# An antibody Fv against bacterial ketosteroid isomerase

The starting design is an antibody Fv that sits across helices and an adjoining strand of bacterial ketosteroid isomerase.

Target sequence: MTDATDVVRAHYGRMASGDVPGALATLSPDVEWVEAAGFPYAGTYHGPEAVVENVFARIGAEWDGFKVVPDVIVGDGDVVAALGWYSGTYKATGKAFEARYVHWFTVTGGRISRFEQVTDTSVIAAALS

Starting design: VH: EVKLQESGGGLVQPGGSMKLSCVASGFNFGDYFMSWVRQSPEKGLEWVAEIYTKPYGYATHYAESVKGKFIISRDDSKSRLYLQMNSLRAEDTGIYYCVLGEQGFITKGYWGQGTSVTVSS VL: DIQLTQSPAFMAASPGEKVTITCSVSSSILGISMHWYQQKSETSPKPWIYGTSNLYSGVPVRFSGSGSGTSYSLTISSMEAEDAATYYCQQKQLNRWTFGGGTKLEIK

Numbering is sequential along each chain, and residues without a chain label belong to the target. The heavy-chain CDR-H1 and CDR-H2 loops cover G13, A16 and S17, while CDR-H3 reaches a hydrophobic patch around M15, F56 and I59. Light-chain CDR-L3 runs along S17, D19 and P21.

All structures and binding effects here are model predictions, not experimental findings. Each candidate is compared with the parent sequence, the best design up to that point.

## Light-chain Q93N and N95G

In CDR-L3, light-chain Q93 rests against P21, and light-chain N95 hydrogen-bonds to D19 through its backbone. Predicted binding for the double mutant is stronger than for the parent sequence, and both mutations carry forward. Both contacts survive. A shorter amide and a flexible glycine may help the loop settle, though their contributions cannot be separated.

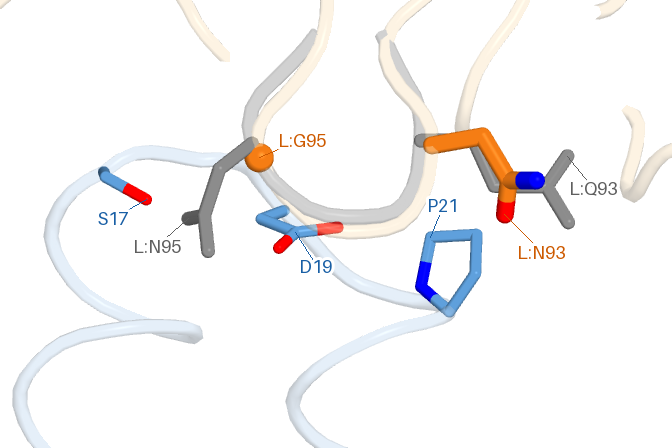
Light-chain Q93N and N95G near target S17, D19 and P21, with old side chains gray, new ones orange and target residues blue. Dashes in these pictures mark polar contacts in a single prediction; some don't hold up in repeat predictions, and the text doesn't count them.

## Heavy-chain G101Q

Heavy-chain G101, in CDR-H3, has no stable contact with the target. The substitution enhances predicted affinity and joins the parent sequence. The glutamine only grazes S17, but heavy-chain F105 gains a backbone hydrogen bond with F66, suggesting an indirect benefit through loop shape.

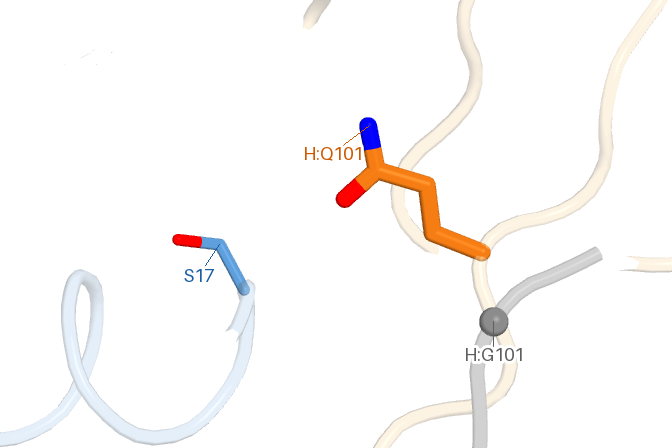
Heavy-chain G101Q beside target S17.

## Heavy-chain Q103I and light-chain G95D

Heavy-chain Q103 brushes A16 and K67, and light-chain G95 makes the backbone bond to D19. For this candidate, predicted affinity stays about level, so the parent sequence stands. The isoleucine sits more firmly on A16 and K67. The aspartate forms a salt bridge with R14 but lies near the like-charged D19, which may cancel the benefit.

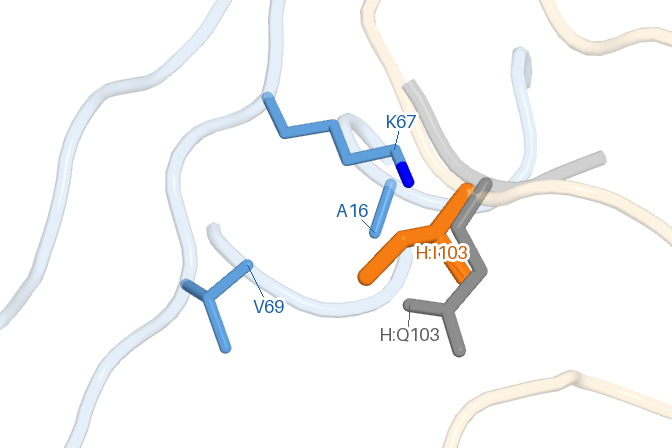
Heavy-chain Q103I with target A16, K67 and V69.

## Heavy-chain F33W

Heavy-chain F33, in CDR-H1, lies against A16 and S17. Modelled binding is weaker than for the parent sequence. Tryptophan keeps only the S17 contact, and the bond from heavy-chain F105 to F66 disappears. The larger ring probably fits this helix face poorly.

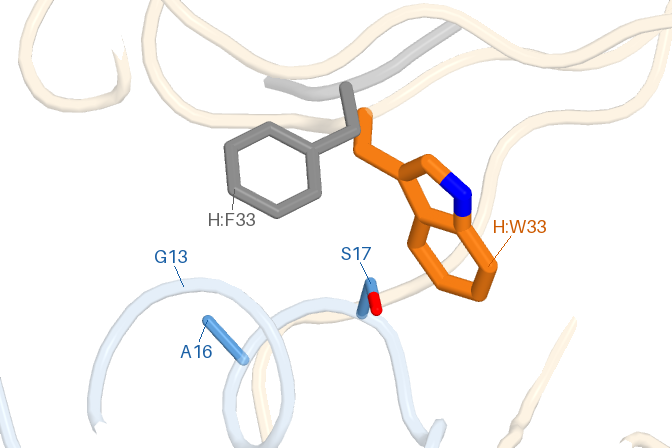
Heavy-chain F33W with target G13, A16 and S17.

## Heavy-chain T107Q with light-chain Y50R and G95Y

Heavy-chain T107 contacts S17, light-chain framework residue Y50 hydrogen-bonds to K91 and the G60 backbone, and light-chain G95 bonds to D19. Together the mutations reduce predicted affinity. The glutamine contacts D64 instead of S17, and the tyrosine gains a hydrogen bond to R14. The arginine keeps the G60 bond but brings positive charge close to K91, one plausible cost.

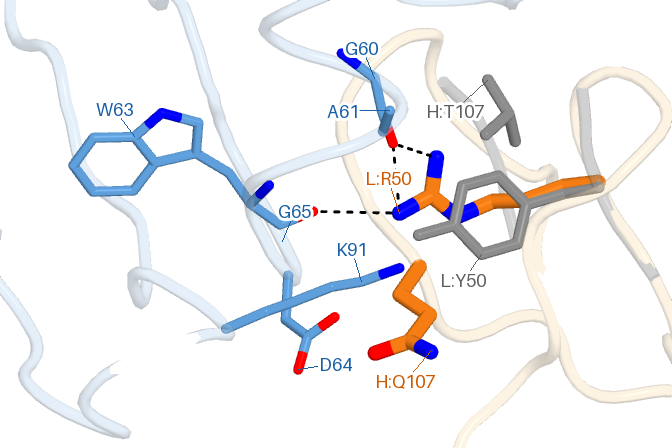
Heavy-chain T107Q and light-chain Y50R near target G60, D64 and K91, with the old binder laid onto the new pose.

## Light-chain K92N

Light-chain K92 hydrogen-bonds to both the backbone and side chain of S17 and leans on D19. With asparagine, predicted affinity falls sharply. The new residue merely skims G18 and P21, and heavy-chain bonds to S17 and F66 also go. Lysine's reach and charge likely suit this helix end, where backbone carbonyls and an aspartate lie close together.

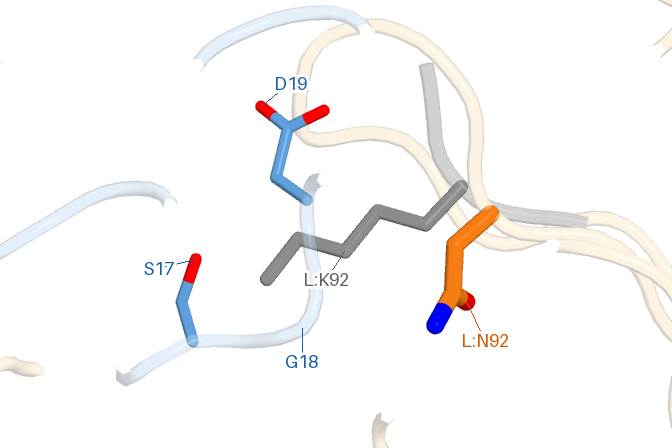
Light-chain K92N with target S17, G18 and D19.

## Heavy-chain F105M and light-chain G95W

Heavy-chain F105 nestles against M15, F56, I59 and V68 and bonds to the F66 backbone, while light-chain G95 bonds to D19. Computed binding is about level with the parent sequence, which is retained. Methionine trades V68 for V20 and moves its backbone bond to M15, and tryptophan keeps the D19 bond. A long, flexible hydrophobe can apparently stand in for the ring.

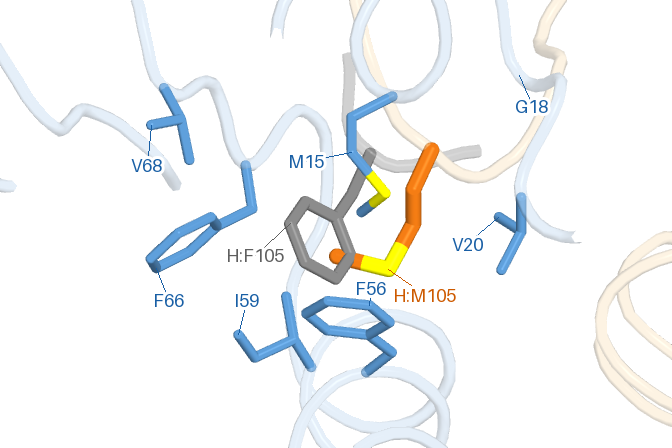
Heavy-chain F105M among target M15, V20, F56, I59 and V68.

## Light-chain S33I, Y50F and G95P

Light-chain S33, in CDR-L1, lightly meets V20 and P21. Light-chain Y50 bonds to G60 and K91, and light-chain G95 to D19. These substitutions greatly reduce predicted affinity. Isoleucine makes closer contact with V20 and P21, but phenylalanine lacks the hydroxyl and proline the backbone NH, and both lose their hydrogen bonds. Light-chain K92 also loses its bond to the S17 side chain. The polar losses probably outweigh the added packing.

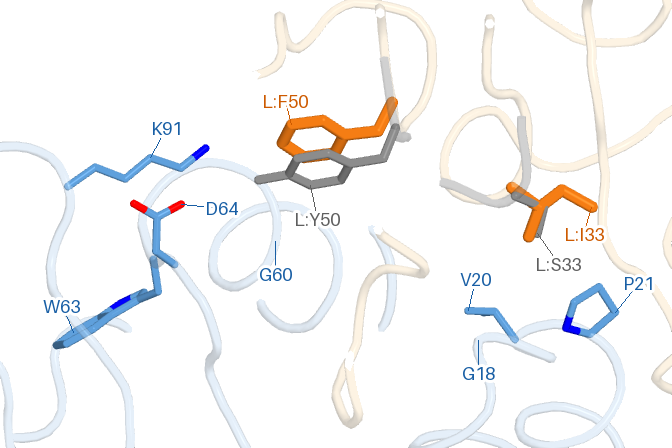
Light-chain Y50F and S33I with target V20, P21, G60 and K91.

## Heavy-chain Q103I and F105V with light-chain N54W

Heavy-chain Q103 grazes A16 and K67, heavy-chain F105 occupies the hydrophobic patch, and light-chain N54 in CDR-L2 touches A61. Predicted affinity falls relative to the parent sequence. Isoleucine contacts A16, and tryptophan covers G60 and A61. Valine loses V68 and the F66 bond, so it may be too short, although it is not tested alone.

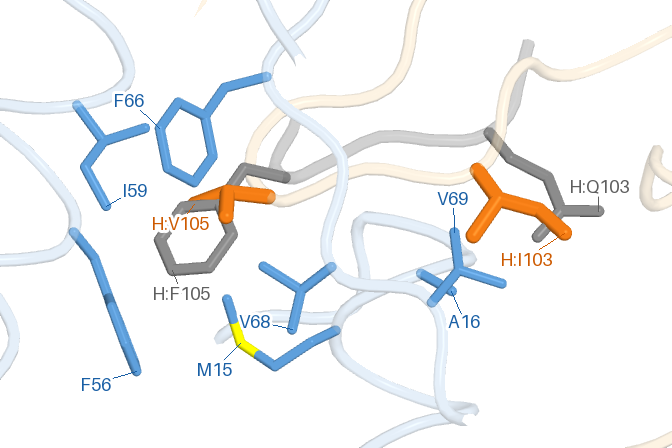
Heavy-chain F105V and Q103I with target M15, A16, F56, I59 and V68.

## Heavy-chain Q103Y and light-chain G95R

Heavy-chain Q103 lies loosely by A16 and K67, and light-chain G95 bonds to D19. Modelled binding for this pair is weaker than for the parent sequence. Tyrosine spreads over A16, K67 and V69, but arginine approaches R14, and heavy-chain F105 loses its F66 bond. Charge repulsion or a displaced CDR-H3 could be responsible.

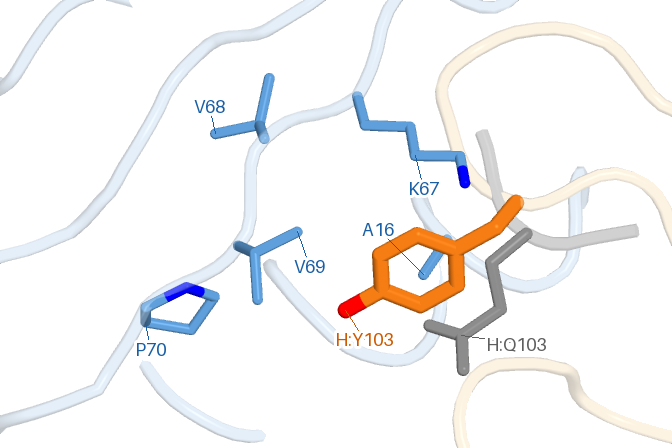
Heavy-chain Q103Y with target A16, K67 and V69.

## Heavy-chain Q103L

This mutation alone tests the light contact of heavy-chain Q103 with A16 and K67. It is roughly neutral for predicted affinity and is not kept. Leucine touches the same residues just as lightly, suggesting that hydrophobicity alone earns little here.

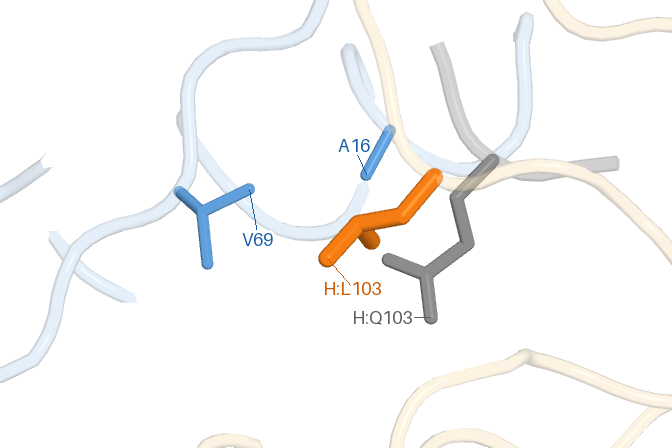
Heavy-chain Q103L with target A16 and V69.

## Heavy-chain Y52F and light-chain L94F

Heavy-chain Y52, in CDR-H2, rests on G13 and S17 and hydrogen-bonds to S17. Light-chain L94 bonds to D19 through its backbone. Predicted affinity stays about level, leaving the parent sequence unchanged. Heavy-chain F52 loses G13 and the hydrogen bond, while light-chain F94 adds P21, G22 and A25. The loss and gain may offset each other.

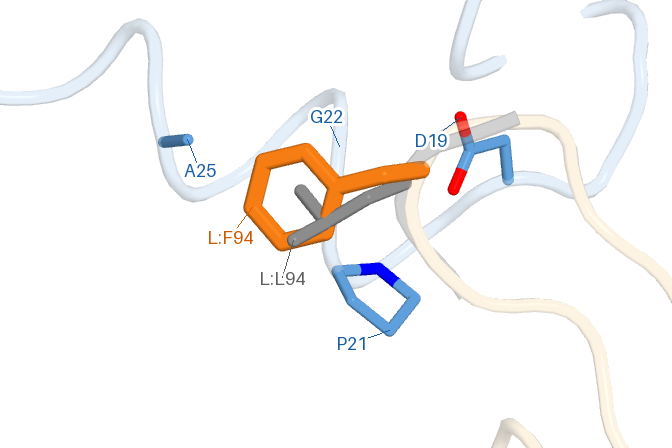
Light-chain L94F with target D19, P21, G22 and A25.

## Heavy-chain G104F and light-chain L94P

Heavy-chain G104 passes close to M15, A16, F66 and K67, and light-chain L94 makes its backbone bond to D19. Computed binding is weaker than for the parent sequence. Phenylalanine contacts M15, but heavy-chain bonds to S17 and F66 vanish, perhaps through crowding. Proline, lacking a backbone NH, gives up the D19 bond.

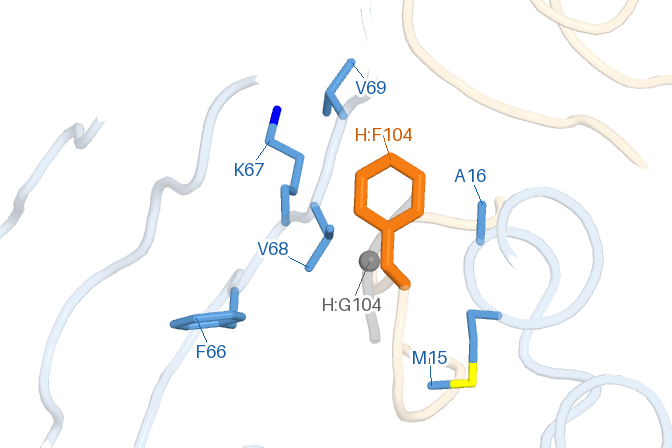
Heavy-chain G104F with target M15, A16, F66 and K67.

## Heavy-chain Y52R and light-chain L94A

Heavy-chain Y52 covers G13 and bonds to S17, while light-chain L94 bonds to D19. The substitutions greatly reduce predicted affinity. Alanine preserves the D19 bond. Arginine bonds to the G13 backbone but leaves S17, and light-chain K92 loses its bond to the S17 side chain. Disruption around S17 is a likely cause, though the lost leucine may also matter.

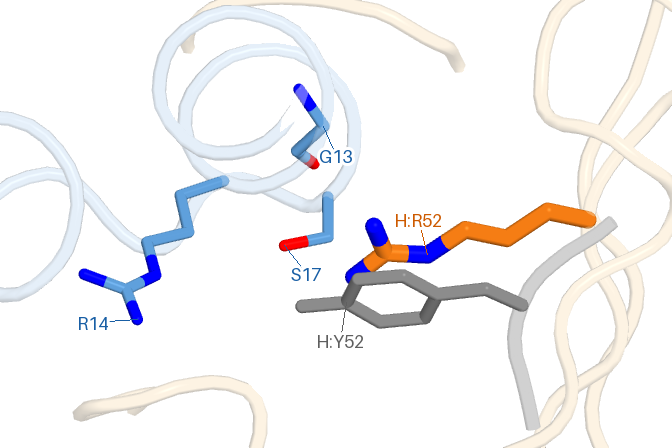
Heavy-chain Y52R with target G13, R14 and S17.

## Heavy-chain Y56F and I106V with light-chain I29S

Heavy-chain Y56 in CDR-H2 contacts Y12 and G13, heavy-chain I106 rests on G60, and light-chain I29 in CDR-L1 has no lasting contact. Predicted affinity rises, and all three mutations enter the parent sequence. Phenylalanine adds A16 and P70, valine keeps G60, and serine grazes P21. Heavy-chain G104 gains a backbone bond with G18, while heavy-chain F105 loses its F66 bond and light-chain I32 leaves V20 and F56. The less polar ring may seat better, but no mutation can take sole credit.

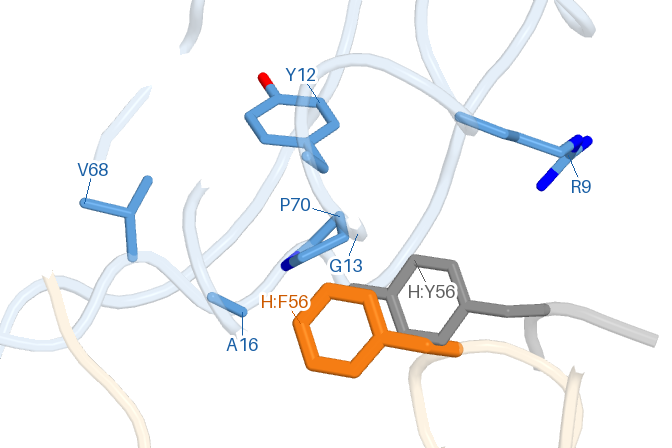
Heavy-chain Y56F with target Y12, G13, A16 and P70.

## Light-chain K92S

Light-chain K92 still hydrogen-bonds to S17 and contacts D19. Modelled binding with serine is weaker than for the parent sequence. The D19 contact remains, but the S17 bonds are gone. Like asparagine, serine is uncharged and seems too short to replace lysine.

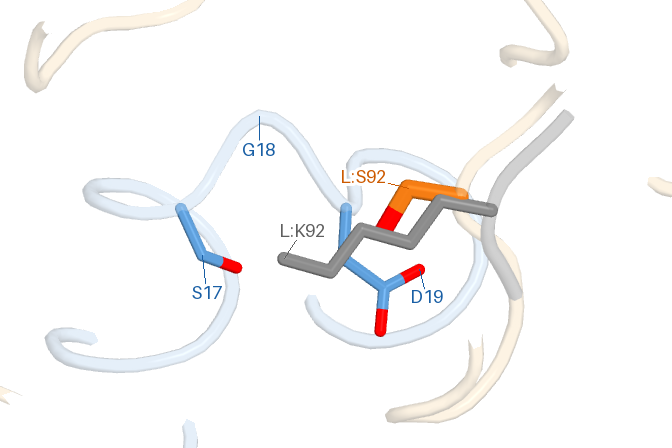
Light-chain K92S with target S17, G18 and D19.

## Light-chain G31R and G95Y

Light-chain G31, in CDR-L1, skirts V20, P21, L24 and V52, and light-chain G95 bonds to D19. The pair reduces predicted affinity. Arginine contacts V52, and tyrosine keeps the D19 bond while again engaging R14. A charge against this nonpolar surface may be costly, as may losing either glycine's flexibility.

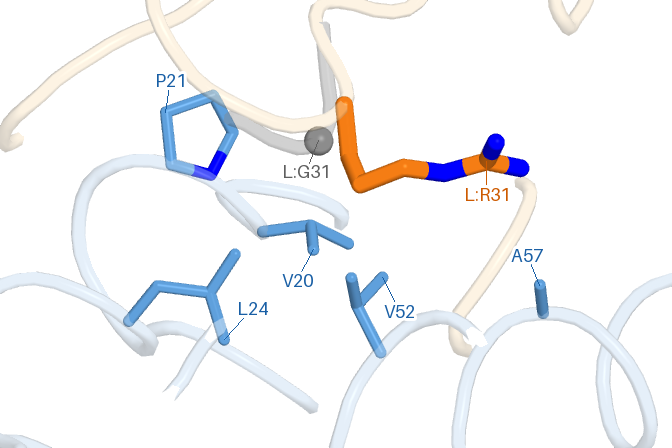
Light-chain G31R with target V20, P21, L24 and V52.

## The best design and what the target favors

The best design carries heavy-chain Y56F, G101Q and I106V with light-chain I29S, Q93N and N95G. It is predicted to bind far better than the starting design, with a confidently modelled interface.

Final design: VH: EVKLQESGGGLVQPGGSMKLSCVASGFNFGDYFMSWVRQSPEKGLEWVAEIYTKPFGYATHYAESVKGKFIISRDDSKSRLYLQMNSLRAEDTGIYYCVLQEQGFVTKGYWGQGTSVTVSS VL: DIQLTQSPAFMAASPGEKVTITCSVSSSSLGISMHWYQQKSETSPKPWIYGTSNLYSGVPVRFSGSGSGTSYSLTISSMEAEDAATYYCQQKNLGRWTFGGGTKLEIK

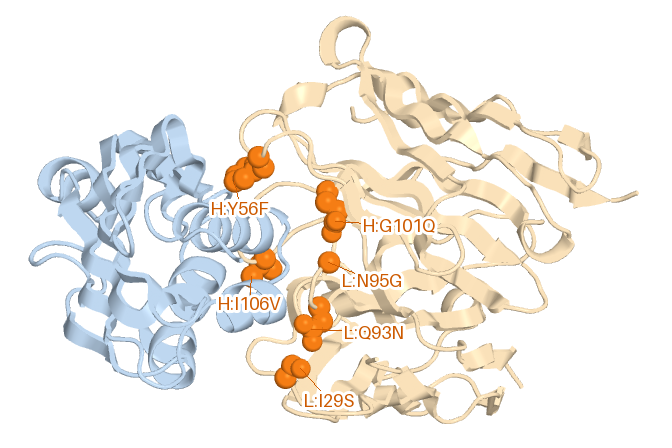
The final complex, with the target pale blue, the binder pale orange and side chains that differ from the start as orange spheres.

The predictions favor an interface centered on S17 and D19. Light-chain 92 needs lysine's long, charged side chain, and light-chain 94 and 95 should keep backbones able to bond to D19. Heavy-chain 33, 52 and 56 suit single aromatic rings against the helix face from Y12 to S17. Heavy-chain 105 wants a sizable hydrophobe, phenylalanine or possibly methionine, for the patch around M15, F56 and I59. Glycine at heavy-chain 104 lets the backbone approach A16 and G18, and glutamine is favored over glycine at heavy-chain 101.

The clearest things to avoid are shortening light-chain K92 and enlarging heavy-chain F33. Combined mutations also argue against proline at light-chain 94 or 95, and against arginine near R14, K91 or the nonpolar surface around V52. Extra contacts at heavy-chain 103 or light-chain 95 bring no predicted gain in the combinations tried.